Designing a minibinder for a Dialister helix-turn-helix protein

The target is a protein from the bacterium Dialister that contains a helix-turn-helix conjugative transposon-like domain. Its site combines helical surfaces with a long, acidic loop. The starting binder has 63 residues and three helices. All structures here are computed, and so is every verdict on whether a mutation helps, harms or leaves binding alone; nothing is measured.

Target sequence: MKKGITYNEESFEEDRRLVRLWKEGDRDAAEELLRKYDPLICREAASAREEDREDLRQELRLAFLEISKAYDEKKKIYYAYFMKIRLHYAKVDYIDQDNRRRGKDTAWPEGFDPADEKEEAPDMKDLLLFVKDLPLGPVERTLLDSILAGDPNNVQMKKIHKKRSGYYSAKARLVDILRQHKEELREILK

Starting binder: MRRRILRRARRLARAFPEYSVRQIYRLLRRYFRRRGVPEEEIRRNALGFLEIMDILGERPEDF

Predicted complex (target, then binder):
């Protein structure tokens, strides 16, 4: 029995080639991808209840080829990790449908790529310091603060004391100012 | 907590390049809620960043 997917650059380049061919309709490439990743499909299905495992395995096999068409090699993710994440959420969707019928939640195993855990994330402090100096009027500043707090649109409108028309006008002005500083904001968000 | 949440958002955006920023946020929320993080904490730490990226026409995975 195969032990799983080999994680090296040759294997990753093979995946990219096969996915390109599959997107062009090459069914032999699709079958090779499915054969190569069947252990991953089986591993995800194994977390389901014994009575559901075969059905889930078939569901994941059906989804696999359509999921493969969504792969974008320009997005700084290897196909193996892309597919692991996508099959995981396909399983979640299957289990959530079953849990809704049964009223249960299933514990979610941690299965992340160590490389993802090492990725840098933007610091809110730097963003807040930068936007503090933007040339915003009081309305636009209150609106930006509400957006950064994660407020929904109706809360944003309430905080700036505007109805729908005034809200969209204020938002358009804010958007224009933010876009004028796009490159600086982009660097801070890195 | 913010760094963990935003790192996850990048990874999800890379895995779901066809999803909008709001769809990515829903996946992110589902992930952290199952780990016991209150929804308001997820929203405060991630949604503002994601909305700014969306305004700029940027994707979380490009960062």
């Amino acid at each position: 029995m195969k032990k799983g997917i080999t994680y090296n650059e040759e294997s990753f380049e093979e995946d990219r080639r096969l996915v390109r061919l599959w997107k062009e309709g090459d069914r032999d490439a699709a079958e090779e991808l499915l054969r190569k990743y069947d252990p991953l499909i089986c591993r995800e299905a194994a977390s389901a209840r014994e009575e559901d495992r075969e059905d889930l395995r078939q569901e994941l096999r059906l989804a696999f080829l359509e999921i493969s068409k969504a792969y974008d090699e320009k997005k700084k993710i290897y196909y193996a990790y892309f597919m692991k994440i996508r099959l995981h959420y396909a399983k979640v969707d299957y289990i959530d449908q079953d849990n809704r019928r049964r009223g249960k939640d299933t514990a979610w195993p941690e299965g992340f790529d160590p490389a993802d855990e090492k990725e840098e994330a933007p610091d809110m402090k730097d963003l807040l310091l930068f936007v503090k100096d933007l040339p915003l009027g009081p309305v636009e500043r209150t609106l930006l603060d509400s957006i950064l707090a994660g407020d929904p649109n109706n809360v944003q409108m309430k905080k700036i004391h505007k109805k729908r028309s005034g809200y969209y006008s204020a938002k358009a002005r804010l958007v224009d100012i933010l876009r004028q500083h796009k490159e600086e904001l982009r660097e801070i968000l890195k | 907590m913010r760094r963990r949440i935003l790192r996850r958002a990048r990874r999800l955006a890379r895995a779901f390049p066809e999803y909008s920023v709001r769809q990515i946020y829903r996946l992110l929320r589902r992930y952290f809620r199952r780990r016991g993080v209150p929804e308001e904490e997820i929203r405060r730490n991630a949604l503002g960043f994601l909305e700014i990226m969306d305004i700029l026409g940027e994707r979380p995975e490009d960062f």

Mutations always refer to the binder. Each variant is built from the working design, the best so far, and compared with it.

1. What happens with E51D/I52P in helix 3 and D62S in the tail? Prediction: the variant ranks worse. In the starting design, E51 rests against target I147, I52 against target L148, and D62 forms a salt bridge with target K75. The model cannot place the variant reliably, so its contacts are unknown. Proline disrupts helices and serine has no charge to pair with lysine, but neither can be singled out.

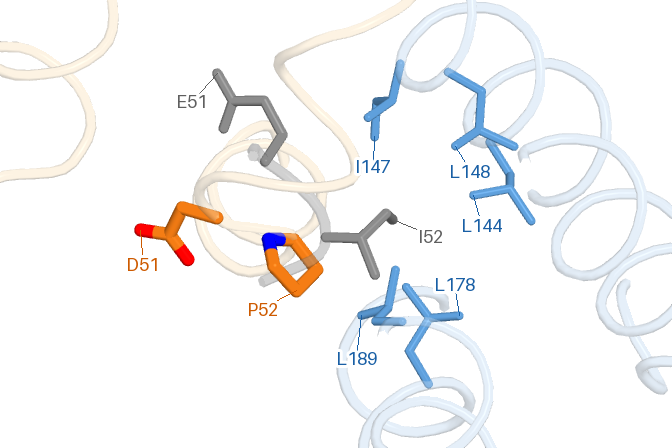
I52P and E51D near target I147 and L148, with old side chains in gray, new ones in orange and target residues in blue. Here and below, any dashes link polar atoms that lie close in one sampled model; only those that persist from model to model count as bonds in the text.

2. How does I55Q, in helix 3, fare? Prediction: it binds more weakly in the model. I55 nestles against target V175 and L178, while its backbone hydrogen-bonds to target R179. With glutamine, no dependable pose emerges. A polar amide is probably a poor substitute for branched hydrocarbon on this greasy patch.

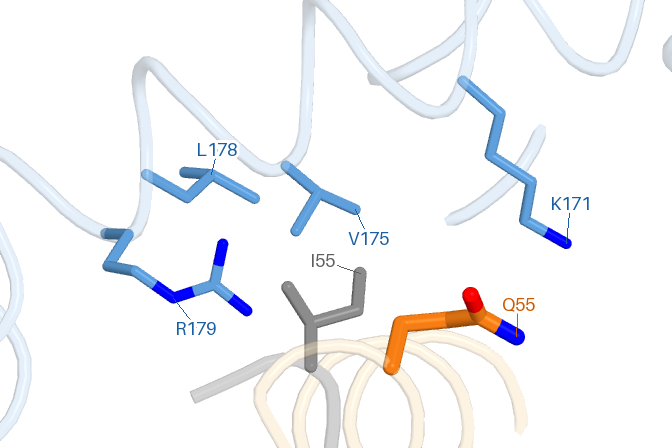
I55Q beside target V175, L178 and R179.

3. What about F16P, in the loop after helix 1, with G48A/M53F in helix 3? Prediction: predicted affinity decreases. F16 lies against target R86 and Y89, G48 grazes target I147 and L148, and M53 meets target L189. The variant's placement is uncertain. Losing the ring at 16 or adding bulk to helix 3 could each be responsible.

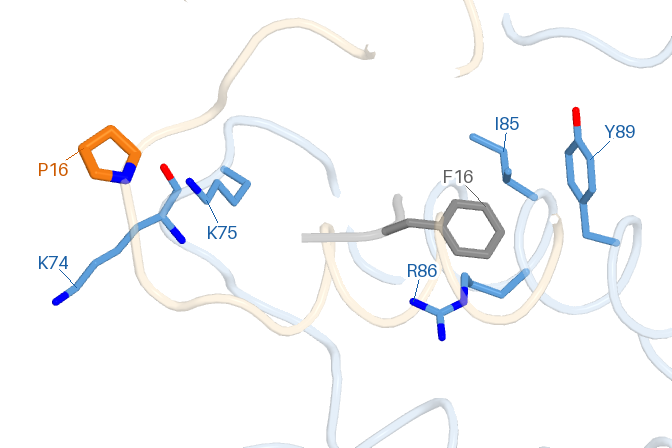
F16P near target I85, R86 and Y89.

4. What does R8Y/E18H/G48F do, across helix 1, the following loop and helix 3? Prediction: this variant is less likely to bind, by the model. R8 only brushes target Y89, whereas E18 pairs with target R86. No reliable complex is found. Histidine gives up the negative charge, and phenylalanine may not fit where glycine sits next to target I147 and L148, though these effects are not separated.

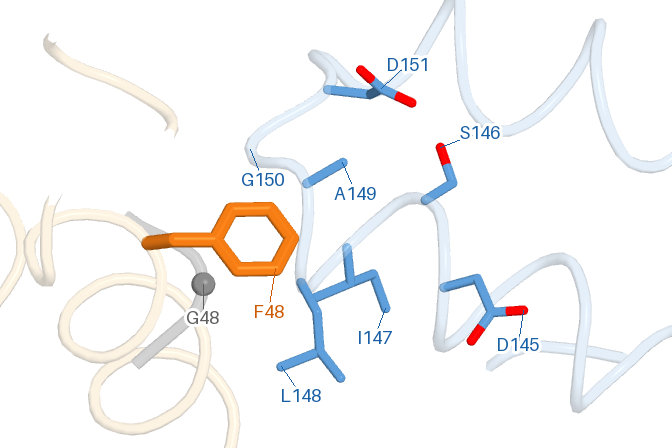
G48F among target I147, L148, A149 and G150.

5. How does the binder respond to R2L/R11I in helix 1 with F16W? Prediction: predicted binding is about the same. Position 2 leaves target M124 and only skims target L148. Position 11 trades a salt bridge with target D116 for nonpolar contact with target A115. W16 keeps target R86 and Y89 and also reaches I85, while binder R35 switches its salt bridge from target E110 to D113. Gains and losses plausibly cancel, and the starting binder remains the working design.

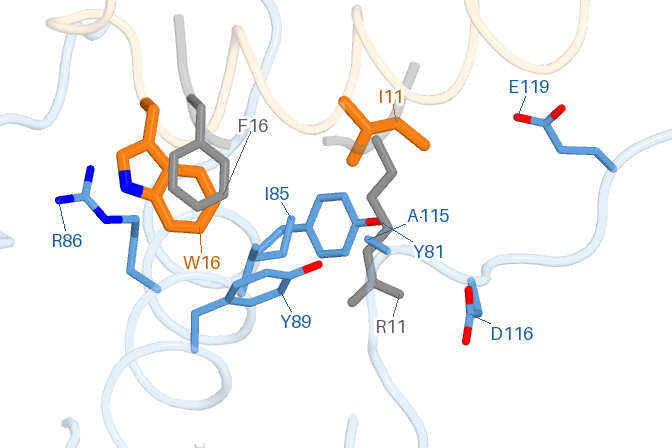
R11I and F16W with target I85, R86, Y89, A115 and D116.

6. What follows from L6R in helix 1 with R44E/L47W in helix 3? Prediction: the variant ranks worse. L6 sits on target P122, R44 lightly touches target L148 and A149, and L47 covers target G150. The new binder has no trustworthy pose. Replacing one leucine with a charge and another with a large ring may spoil the packing, but the charge reversal at 44 could also contribute.

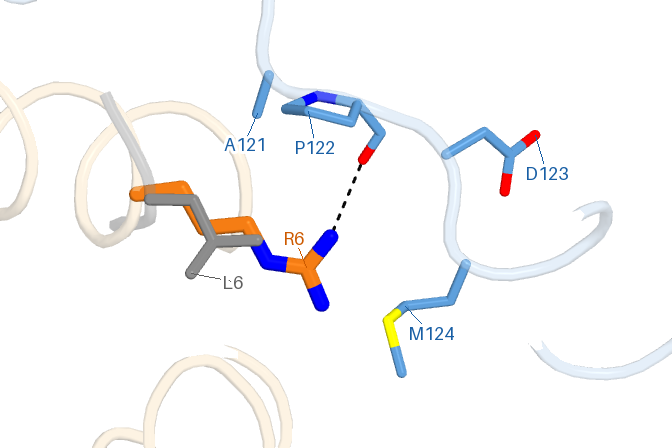
L6R beside target A121, P122 and M124.

7. What is the effect of L12E, in helix 1? Prediction: predicted binding is weaker. L12 leans on the ring of target Y89, and the glutamate variant cannot be positioned with confidence. Burying a carboxylate means stripping away its water, so this position probably needs a nonpolar side chain.

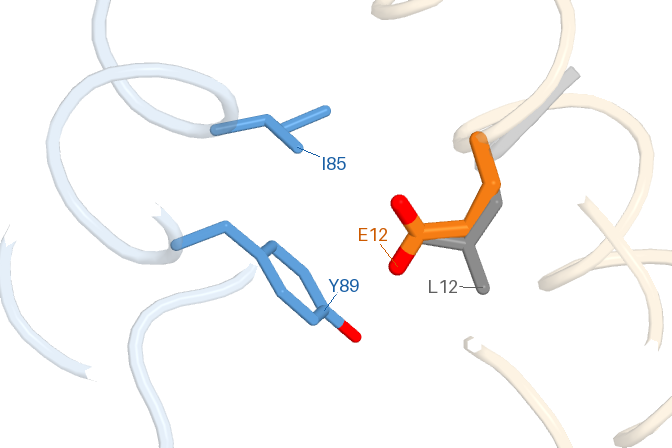
L12E near target I85 and Y89.

8. What about R2E, at the start of helix 1? Prediction: it ranks far better and becomes the working design. R2 rests on target M124, but E2 has no lasting partner. Instead the binder shifts: L6 takes up M124, and R7 contacts target A121 and hydrogen-bonds to the backbone of target E119. Binder L12, R14 and A15 leave target Y89, I77 and I85, respectively. The benefit therefore seems indirect, coming through the new pose.

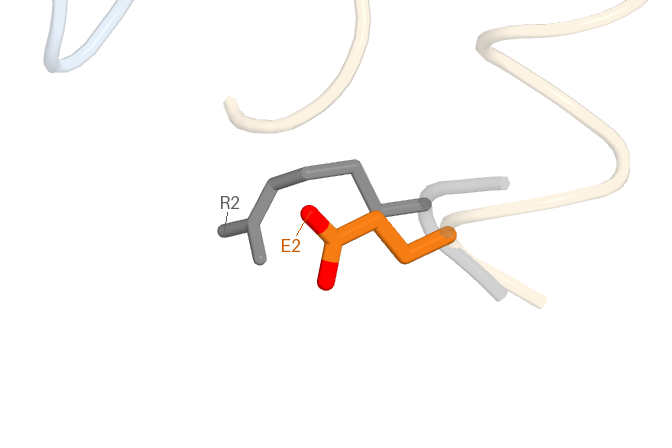
R2E, with no target residue close enough to be drawn.

9. How does L56F, at the end of helix 3, fare? Prediction: predicted affinity decreases sharply. L56 fits against target K182, L185 and R186, and its backbone hydrogen-bonds to R186. Phenylalanine leaves the model without a credible pose. Both side chains are hydrophobic, so the likely problem is shape, with the rigid ring too large for the space.

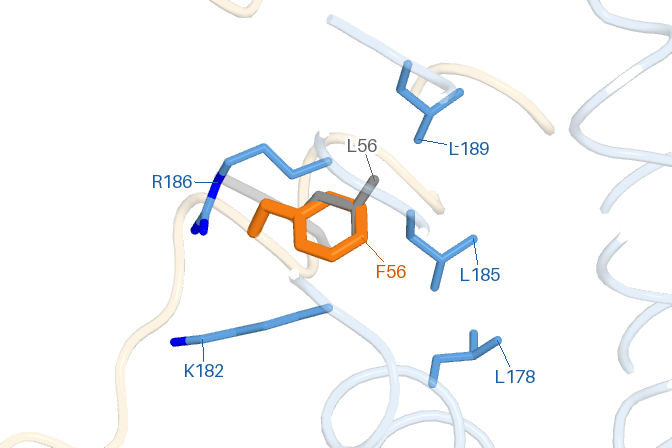
L56F among target L178, K182, L185 and R186.

10. What does D62Q do in the tail? Prediction: it is less likely to bind, by the model. In the shifted pose D62 only grazes target Y7, and Q62 has no consistent partner. Elsewhere, salt bridges from binder R22 to target D93 and from binder E51 to target K171 disappear, as does the packing of L56 on target R186. The local contacts do not explain these wider losses.

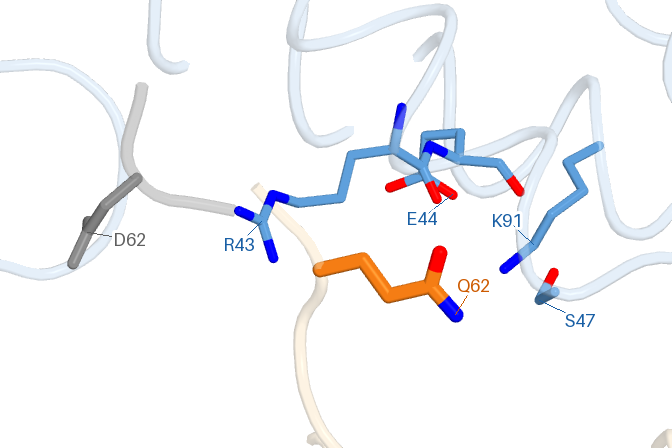
D62Q with target R43, E44, S47 and K91.

11. What happens with R10G in helix 1, E51D in helix 3 and F63Y at the C-terminus? Prediction: predicted binding is much weaker. R10 hydrogen-bonds to the backbone of target E120 and K190 and lies on target P122. E51 touches target I147 and pairs with K171, while F63 rests on target I5, Y7 and L40. The variant's pose is unresolved. Glycine removes a well-connected side chain and destabilizes helices, making R10G a suspect, though it is not tested alone.

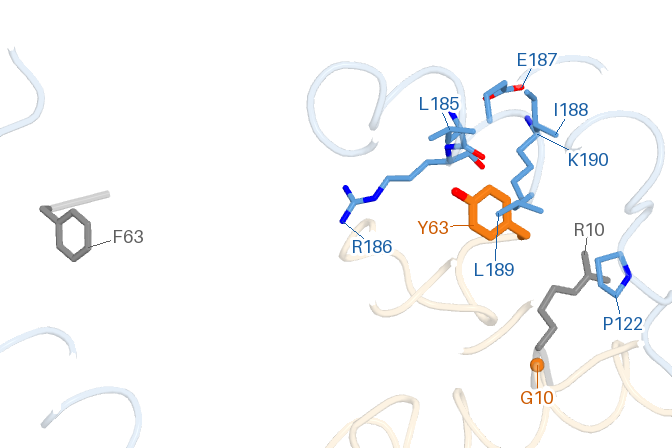
R10G and F63Y with target P122, R186, L189 and K190.

12. How does R8L in helix 1 do with E39D/M53R in helix 3? Prediction: the variant is predicted to bind more tightly and becomes the working design. R8 has a salt bridge with target E117 and a hydrogen bond to the backbone of target P114; L8 instead packs against target F112 and P114. Position 39 has no regular contact either way, and R53 only brushes target L189, on which M53 packs. The pose moves again, bringing binder R4 onto target E117 and A15 onto F112. Leucine plausibly suits those nonpolar rings, but the gain belongs to the mutations as a set.

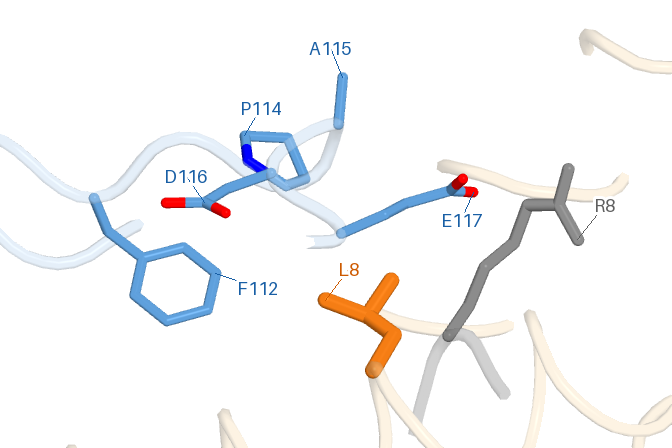
R8L beside target F112, P114 and E117.

13. What if E2R restores the original residue? Prediction: predicted affinity is essentially unchanged, and the working design keeps E2. Glutamate has no persistent contact, and arginine just skims target M124. The earlier advantage of R2E evidently depends on the rest of the sequence; the newer mutations may hold a good pose without it.

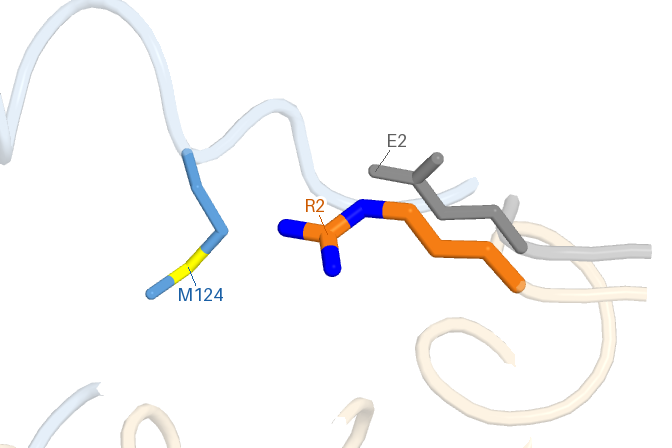
E2R near target M124.

14. What about S20Y, in the loop before helix 2? Prediction: it ranks far worse. Neither serine nor tyrosine holds a contact with the target. Yet the binder moves, A15 leaves target F112, and D62 loses a salt bridge with target R179. Serine just before a helix often caps it, so tyrosine may disturb the binder's own shape, although the contacts cannot confirm this.

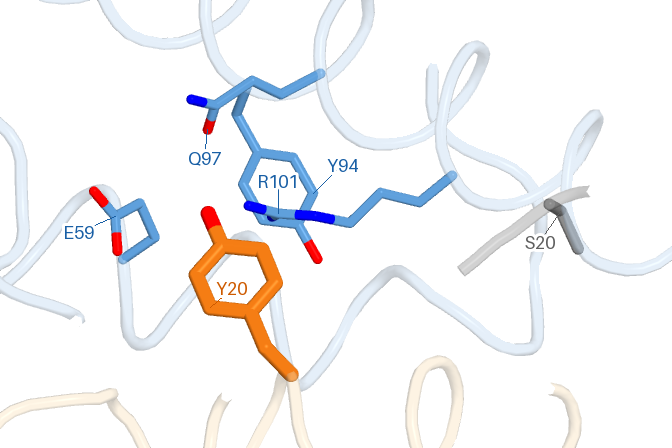
S20Y with target E59, Y94, Q97 and R101.

15. What comes of L8V in helix 1, L27R in helix 2 and E61R in the tail? Prediction: the variant binds more weakly in the model. V8 keeps target F112 and P114 and adds W108, while position 61 stays uninvolved. L27 packs on target T106 and W108, but R27 makes only glancing contact there. As the pose shifts, binder R11 gains a salt bridge with target D116, but R4 leaves target E117 and A15 leaves F112. Lost packing at 27 is a plausible, unisolated cause.

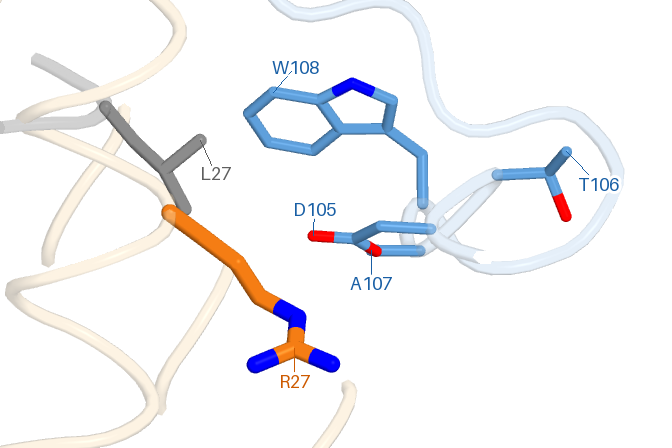
L27R beside target D105, T106, A107 and W108.

The best design overall is variant 12, which carries R2E/R8L/E39D/M53R. It ranks far better than the start, and the model is confident of its interface.

Final binder: MERRILRLARRLARAFPEYSVRQIYRLLRRYFRRRGVPDEEIRRNALGFLEIRDILGERPEDF

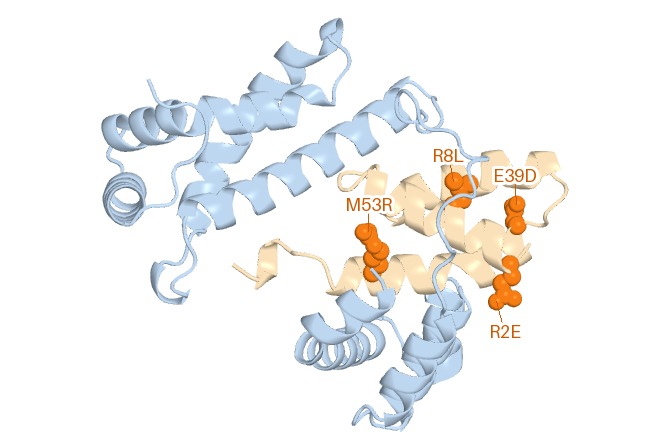
The whole final complex, with the target in pale blue, the binder in pale orange and the side chains that differ from the start as orange spheres.

The predictions favor a binder that covers two nonpolar surfaces. Binder L8, L12, A15, F16, L27 and Y31 gather around target W108, F112 and P114. In helix 3, F49, I52, I55 and L56 cover target M124, V175, L178, L185 and L189. Single mutations support hydrophobic side chains at 12 and 55, and leucine over phenylalanine at 56.

Between these surfaces, the modelled interface relies on binder R4, R7, R10, R11 and R14, which engage the target's acidic loop through salt bridges and hydrogen bonds to its backbone. In the tail, binder D62 pairs with target R179, and F63 rests on target I77, Y81 and I85.

The predictions disfavor glutamate at 12, glutamine at 55 or 62, phenylalanine at 56 and tyrosine at 20. Proline at 52, glycine at 10 and arginine at 6 or 27 are also suspect, though each appears only in combination. Position 2 accepts either charge in the final design, so its preference is best judged alongside the rest of the sequence.